# Mutating an antibody Fv against a BON domain-containing protein

The target was a BON domain-containing protein from Actinocrinis sp.

Target sequence: MNAISPTDDEIRRRVVDRVIDVGGEVLDVKVTRGAVRLRGRVGEPGEIALAGMLLRRVDGVDSVVAQFTLLDEVSEEPTRG

Starting Fv, numbered sequentially along each chain: VH: QVQLQQSGAELVKPGASVKLSCKASGYTFTSYFMYWVKQRPGQGLEWIGEIFPSNGTTNFNEKFKSKATLTVDKSSSTAYMQLSSLTSEDSAVYYCTRGRRSDYWGQGTLVTVSA VL: DIQMTQSPASLSVSVGETVTITCRASENVYIQLAWYQQKQGKSPQLLVYAVDILADGVPSRFSGSGSGTQYSLKINSLQSEDFGSYYCQHIGIRSSTFGGGTKLEIK

Backbone model:
Amino acid sequence: MNAISPTDDEIRRRVVDRVIDVGGEVLDVKVTRGAVRLRGRVGEPGEIALAGMLLRRVDGVDSVVAQFTLLDEVSEEPTRG
Amino acid sequence: QVQLQQSGAELVKPGASVKLSCKASGYTFTSYFMYWVKQRPGQGLEWIGEIFPSNGTTNFNEKFKSKATLTVDKSSSTAYMQLSSLTSEDSAVYYCTRGRRSDYWGQGTLVTVSA
Amino acid sequence: DIQMTQSPASLSVSVGETVTITCRASENVYIQLAWYQQKQGKSPQLLVYAVDILADGVPSRFSGSGSGTQYSLKINSLQSEDFGSYYCQHIGIRSSTFGGGTKLEIK
């Protein structure tokens, strides 16, 4: 990577990496000229805030619209911290 | 440079327990899940479970819930897996791997359960 | 539990051929699908994650694709170092499942 702004594909890869690294799932993601739209899932509420914070710090990201839901309210319970 | 260094081979008797270690270096240990994976000789990979070192949260494959216990020591950046009530079915190579992307793997620890 | 059915179980091919390995999930796994290579006697190595993102250092002859319940790993112009076993993996929030593996052998 050079000092010039990363491509939308590189930004897409980086935002996916961040969500996966904190234990989330990416359901859908689009990046257009640095604007990120992402749908994801996480195991507990605190991970929503962490994922959002990390996404905004990704190099090249101008804006983030992220919708994180908890793993559906099915039989799997949120991780108890 | 990311490294996961696993403990050495174990030869144990049925019914015993064993505690395997995985020492991490080259990255922020508390920022990534640690996965544990089983592979019996000539067989495929089985996911055992995961631990998040920052808070100790674990999740397991149901098959291994009563077999494996996962812990971490944050001060030494080391993850542990204890296997209890060993049988011959537990003879396998056990891997630790970093994060859900599993981009770095330990070298594996061979556990042999033999009378 | 999500089941991952990988095919073929083994494949005998020559250097230079193009290979496709498939993985079928019992339900929609979205983009939470990875592929690994394991050479005899060594640890697995990540090839592809999030369906189509190549891990660092992986040659561009490898590519992943798929959606929903059907996923594929393609190896173009097979090289001698590509022989070994390949595994797909679903990576969920609280669980993960590997496919049964594909052994890729030299013809």

All structures and binding effects described here were predicted by computation, not measured at the bench.

## Step 1: light R94→F

Light R94→F, in CDR-L3, reduced predicted binding. The arginine had rested against L71 in a target loop. With phenylalanine the complex could not be modelled confidently, so the cause remained unclear, and the mutation was dropped.

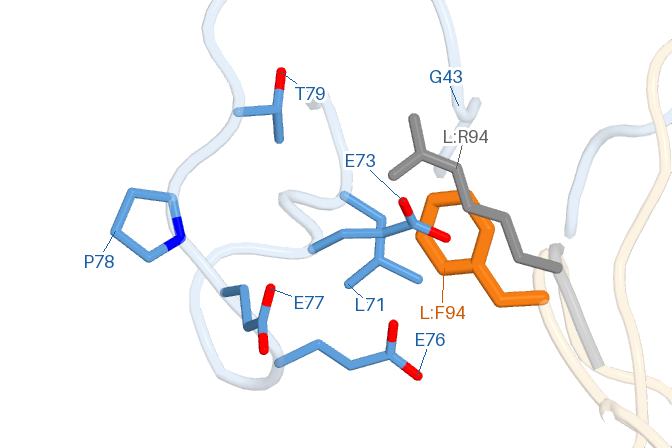
Light R94→F near target G43 and L71, with the old side chain gray, the new one orange and target residues blue. Only one of the repeated predictions is pictured each time, with dashes for its possible hydrogen bonds; only those that persist from model to model count as bonds in the text.

## Step 2: light D52→S

Light D52→S, in CDR-L2, gave a predicted loss. The aspartate had formed a salt bridge with R12 on a target helix, which neutral serine cannot do. That was a plausible cause, though the mutant had no reliable pose to confirm it. The aspartate stayed.

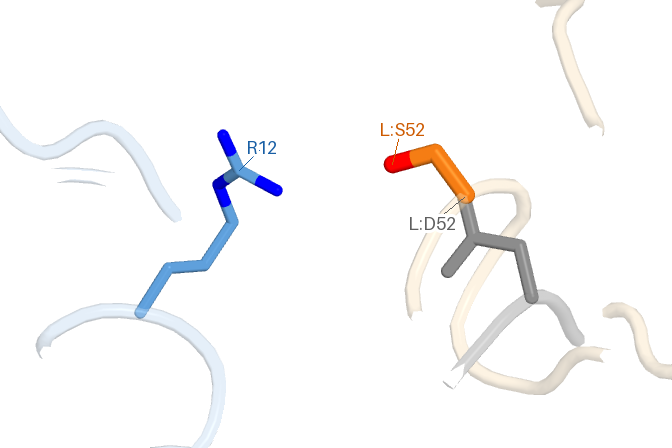
Light D52→S near target R12.

## Step 3: heavy Y32→R and light Q32→S

Together, heavy Y32→R and light Q32→S improved predicted binding. In CDR-H1, arginine kept the tyrosine's packing on target D21 and added a salt bridge to it. In CDR-L1, serine gave up the glutamine's hydrogen bond to the target V26 backbone and made one to target E25, against which both packed. Each offered a partner to an acidic side chain, so either could have helped. Both entered the working design.

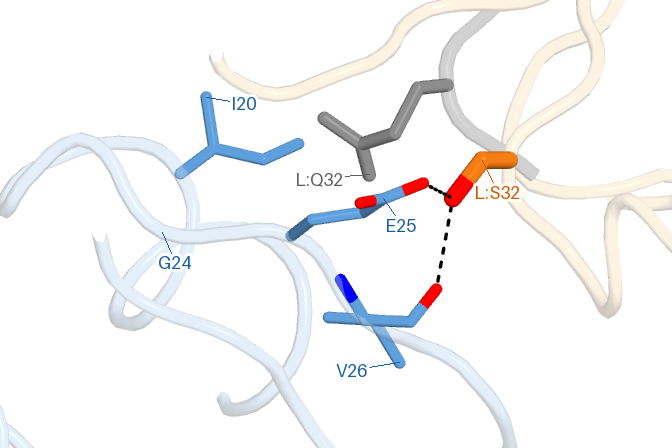
Light Q32→S near target E25 and V26.

## Step 4: light Y30→K and light R94→G

Combining light Y30→K with light R94→G brought a large predicted loss. The tyrosine, in CDR-L1, had lain against target L27, while the arginine by now hydrogen-bonded to the target G43 backbone as well as touching L71. Charge beside a leucine or a more flexible CDR-L3 might have hurt, but no trustworthy pose emerged. Neither mutation was kept.

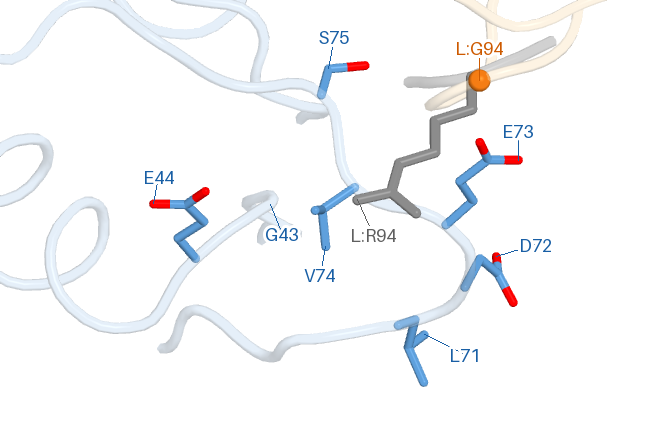
Light R94→G near target G43 and L71.

## Step 5: light I31→M

Predicted binding improved greatly with light I31→M in CDR-L1. Isoleucine had touched only target V26. Methionine lay along the strand at V26, L27, D28 and V29, and its backbone hydrogen-bonded to that of V26. Light Y49 also gained packing on target I20. The longer, unbranched side chain probably let the loop settle against the strand, and it joined the working design.

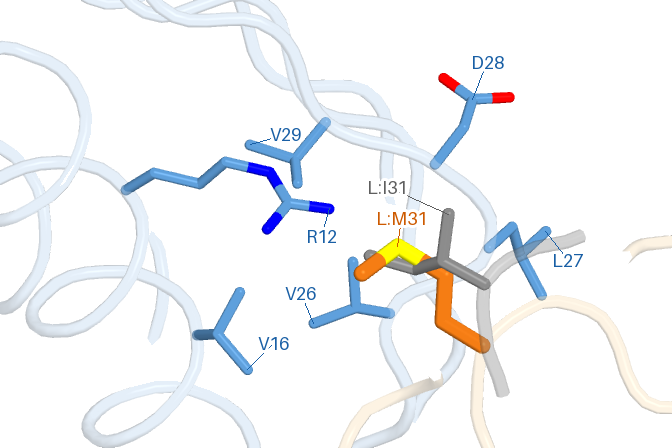
Light I31→M beside target V26, L27, D28 and V29.

## Step 6: heavy R101→N and light I53→M

Heavy R101→N with light I53→M sharply reduced predicted binding. The CDR-H3 arginine had bridged target D17 and D21 and packed on D17 and I20, whereas asparagine only grazed I20. In CDR-L2, methionine kept the isoleucine's contacts with target R13 and V16 and added R12, and light L54 gained a backbone hydrogen bond to R13. The missing salt bridges seemed the likelier cause, though the pair was not separated. Both were discarded.

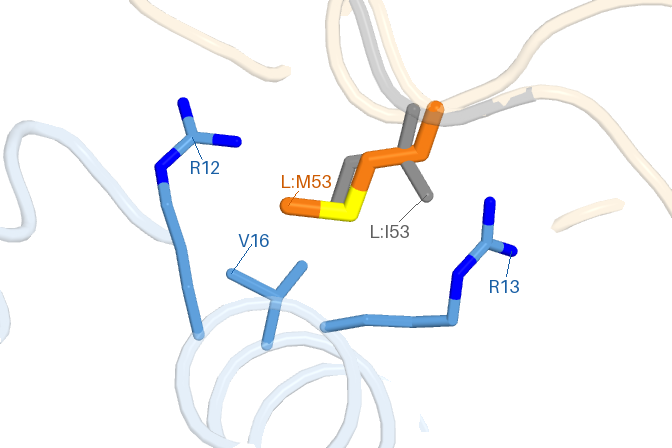
Light I53→M near target R12, R13 and V16.

## Step 7: heavy F52→R and light A55→N

A predicted gain followed heavy F52→R and light A55→N. The CDR-H2 phenylalanine had made no lasting contact, but arginine reached target E47 for a salt bridge and hydrogen-bonded to the target V22 backbone. Light position 55, in CDR-L2, only brushed target R13 before and after, so the new arginine was the more plausible contributor. Both were carried forward, although heavy R101 now sat near the like charge of target R13.

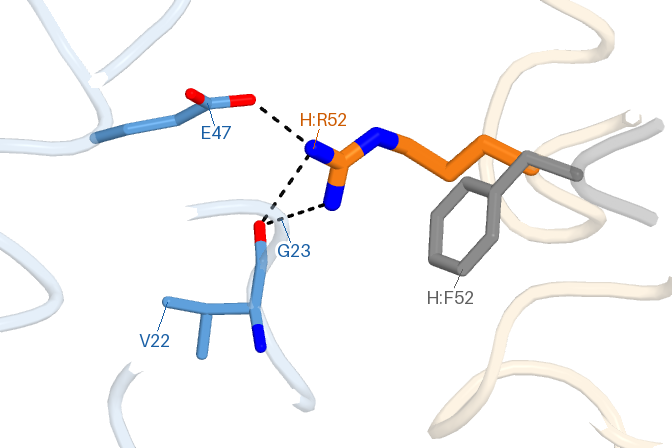
Heavy F52→R near target V22 and E47.

## Step 8: light D56→Y and light R94→V

Light D56→Y and light R94→V left predicted binding essentially unchanged. In CDR-L2, tyrosine replaced a salt bridge to target R13 with packing. Valine rested on target L71, giving up the arginine's bond to the G43 backbone and its salt bridge, by then present, with D72. Meanwhile light L54 gained a backbone hydrogen bond to R13, and heavy R101 was no longer close to that charge. These shifts may have cancelled out, and the working design stood.

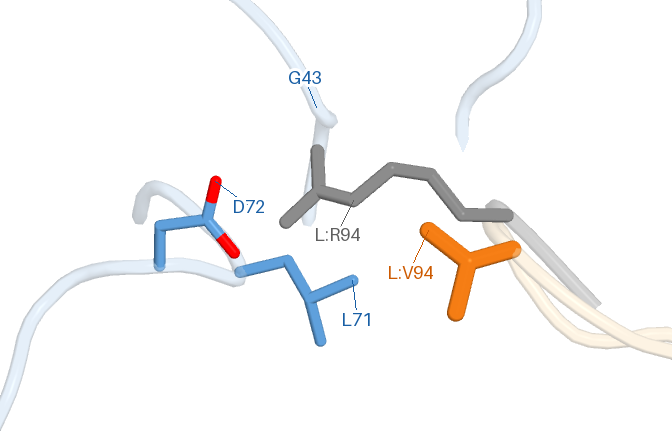
Light R94→V near target G43, L71 and D72.

## Step 9: light I91→N

Light I91→N, in CDR-L3, made no real difference to predicted binding. Neither side chain held a contact with the target, and a new hydrogen bond from light R94 to the target L71 backbone brought no evident benefit. Isoleucine was retained.

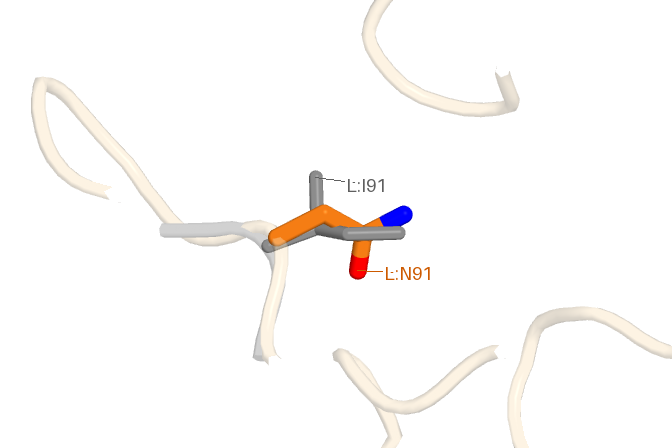
Light I91→N, with no target residue close enough to draw.

## Step 10: light Y30→L

With light Y30→L, predicted binding was reduced. Both side chains packed on target L27, so the contacts did not explain the loss. The broad aromatic ring may have covered that surface better, and tyrosine remained.

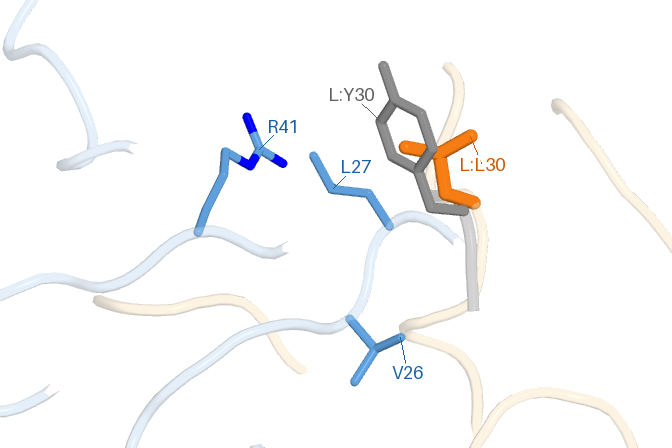
Light Y30→L near target L27.

## Step 11: heavy R52→K and light Y49→F

The pairing of heavy R52→K and light Y49→F produced a large predicted loss. Lysine kept the salt bridge to target E47 and added one to E44, but lost the bond to the V22 backbone. At framework position 49, phenylalanine packed on target D17 and I20 but lacked the hydroxyl that had bonded to R13 and D17. Heavy R100 and R101 also lost some packing on the helix. Specific hydrogen bonds seemed to matter more than an extra charge pair, and both mutations were rejected.

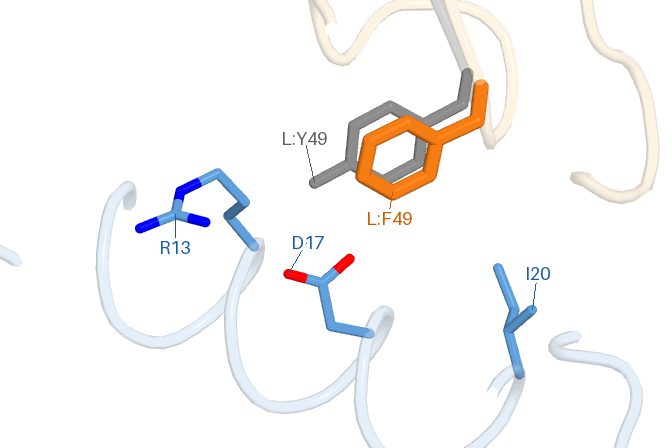
Light Y49→F near target R13, D17 and I20.

## Step 12: light N55→F

Predicted binding held level after light N55→F, which was not adopted. Asparagine had scarcely reached target R13, and phenylalanine found no stable contact. This tolerance fitted the idea that heavy R52 had supplied the gain in step 7.

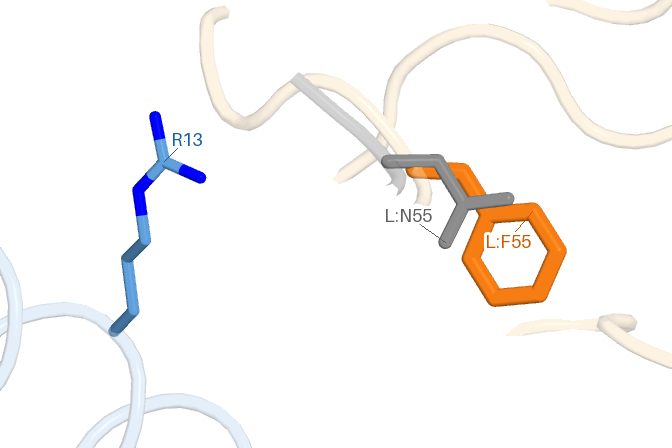
Light N55→F near target R13.

## Step 13: heavy R101→V and light D52→Q

Heavy R101→V with light D52→Q greatly reduced predicted binding. Valine kept the packing on target I20 but neither salt bridge to D17 or D21, and glutamine only skimmed target R12. Heavy R32 also lost its packing on D21. Small contact gains in CDR-L3 did not compensate. As in steps 2 and 6, removing charges that complemented this helix appeared costly, and neither mutation was kept.

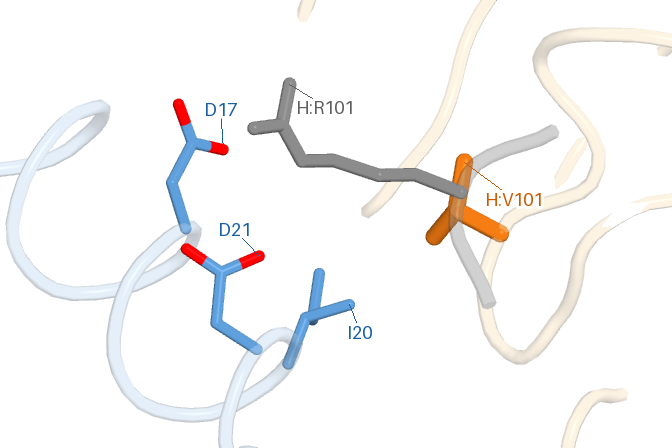
Heavy R101→V near target D17, I20 and D21.

## Step 14: heavy R100→F

A large predicted loss came from heavy R100→F in CDR-H3. Phenylalanine still packed on target I20 and G23, but could not donate the arginine's hydrogen bond to the G23 backbone. Heavy R52 lost its bond to the target V22 backbone too. This end of the helix appeared to need donors as well as bulk, so arginine stayed.

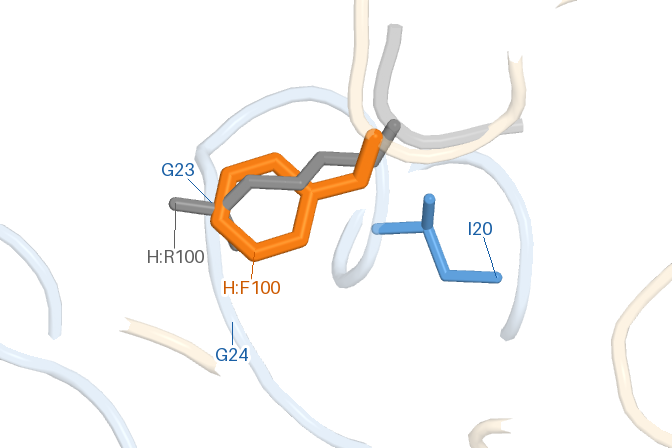
Heavy R100→F near target I20 and G23.

## Step 15: heavy R52→H and light I93→F

Predicted binding fell steeply with heavy R52→H and light I93→F. The shorter, mostly neutral histidine lost hold of target V22 and E47. In CDR-L3, phenylalanine kept target V42 and L71 but traded E25 and R41 for G43. Heavy F33 lost its packing on target G23, heavy R100 its packing on I20, and light R94 its bond to G43. Either mutation could have unsettled the interface, and both were dropped.

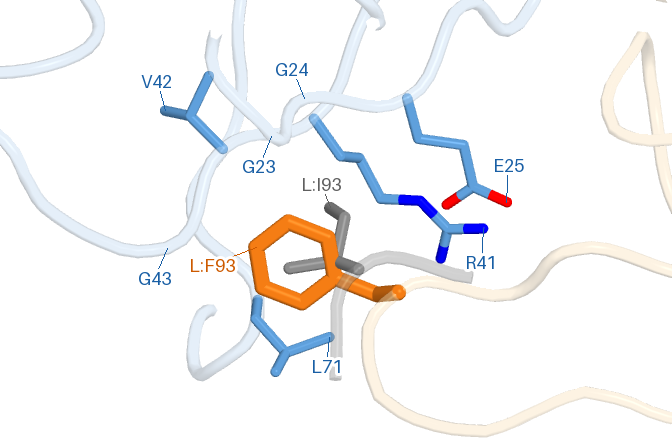
Light I93→F near target E25, R41, V42, G43 and L71.

## Step 16: heavy R32→Y

Reverting with heavy R32→Y left predicted binding about the same. Tyrosine hardly touched target D21, so the salt bridge went, as did heavy R100's packing on target I20. The bridge thus seemed dispensable here, hinting that light S32 had mattered more in step 3, although the background had since changed. The working design kept arginine.

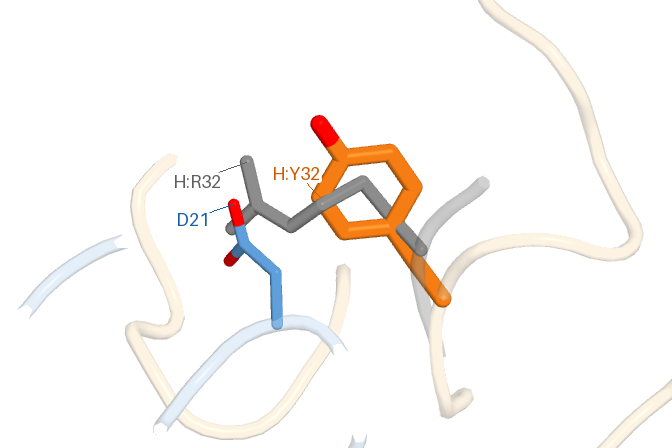
Heavy R32→Y near target D21.

## The final design

The best design was the one reached at step 7, carrying heavy Y32→R and F52→R with light I31→M, Q32→S and A55→N. Its interface was modelled confidently, and predicted binding was greatly improved over the start.

Final sequence: VH: QVQLQQSGAELVKPGASVKLSCKASGYTFTSRFMYWVKQRPGQGLEWIGEIRPSNGTTNFNEKFKSKATLTVDKSSSTAYMQLSSLTSEDSAVYYCTRGRRSDYWGQGTLVTVSA VL: DIQMTQSPASLSVSVGETVTITCRASENVYMSLAWYQQKQGKSPQLLVYAVDILNDGVPSRFSGSGSGTQYSLKINSLQSEDFGSYYCQHIGIRSSTFGGGTKLEIK

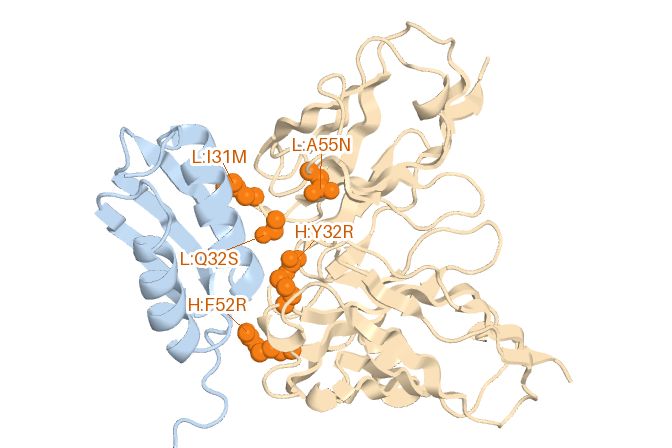
The whole final complex, with the target pale blue, the binder pale orange and side chains that differ from the start as orange spheres.

## What the predictions favored for this target

Along the target helix, the predictions favored complementary charges and hydrogen bonds: arginine at heavy 101 for D17 and D21, aspartate at light 52 for R12, and tyrosine at light 49 for R13 and D17. At the helix end, they favored arginines at heavy 100 and 52, reaching the target backbone at G23 and V22, with heavy R52 also pairing with E47. The support for heavy 52, heavy 101 and light 49 came only from paired mutations.

Along the target strands, they favored flexible, nonpolar methionine at light 31, the clearest single predicted gain, and an aromatic at light 30 over L27. Less certainly, they favored a small polar residue at light 32 for E25 and isoleucine at light 93 against R41 and V42.

Heavy 32, light 55 and light 91 tolerated the changes tried, and light Y56 and V94 were tolerated together. The changes to avoid were neutralizing heavy R101 or light D52, replacing hydrogen-bond donors with plain aromatic rings, and putting phenylalanine, or possibly glycine, at light 94.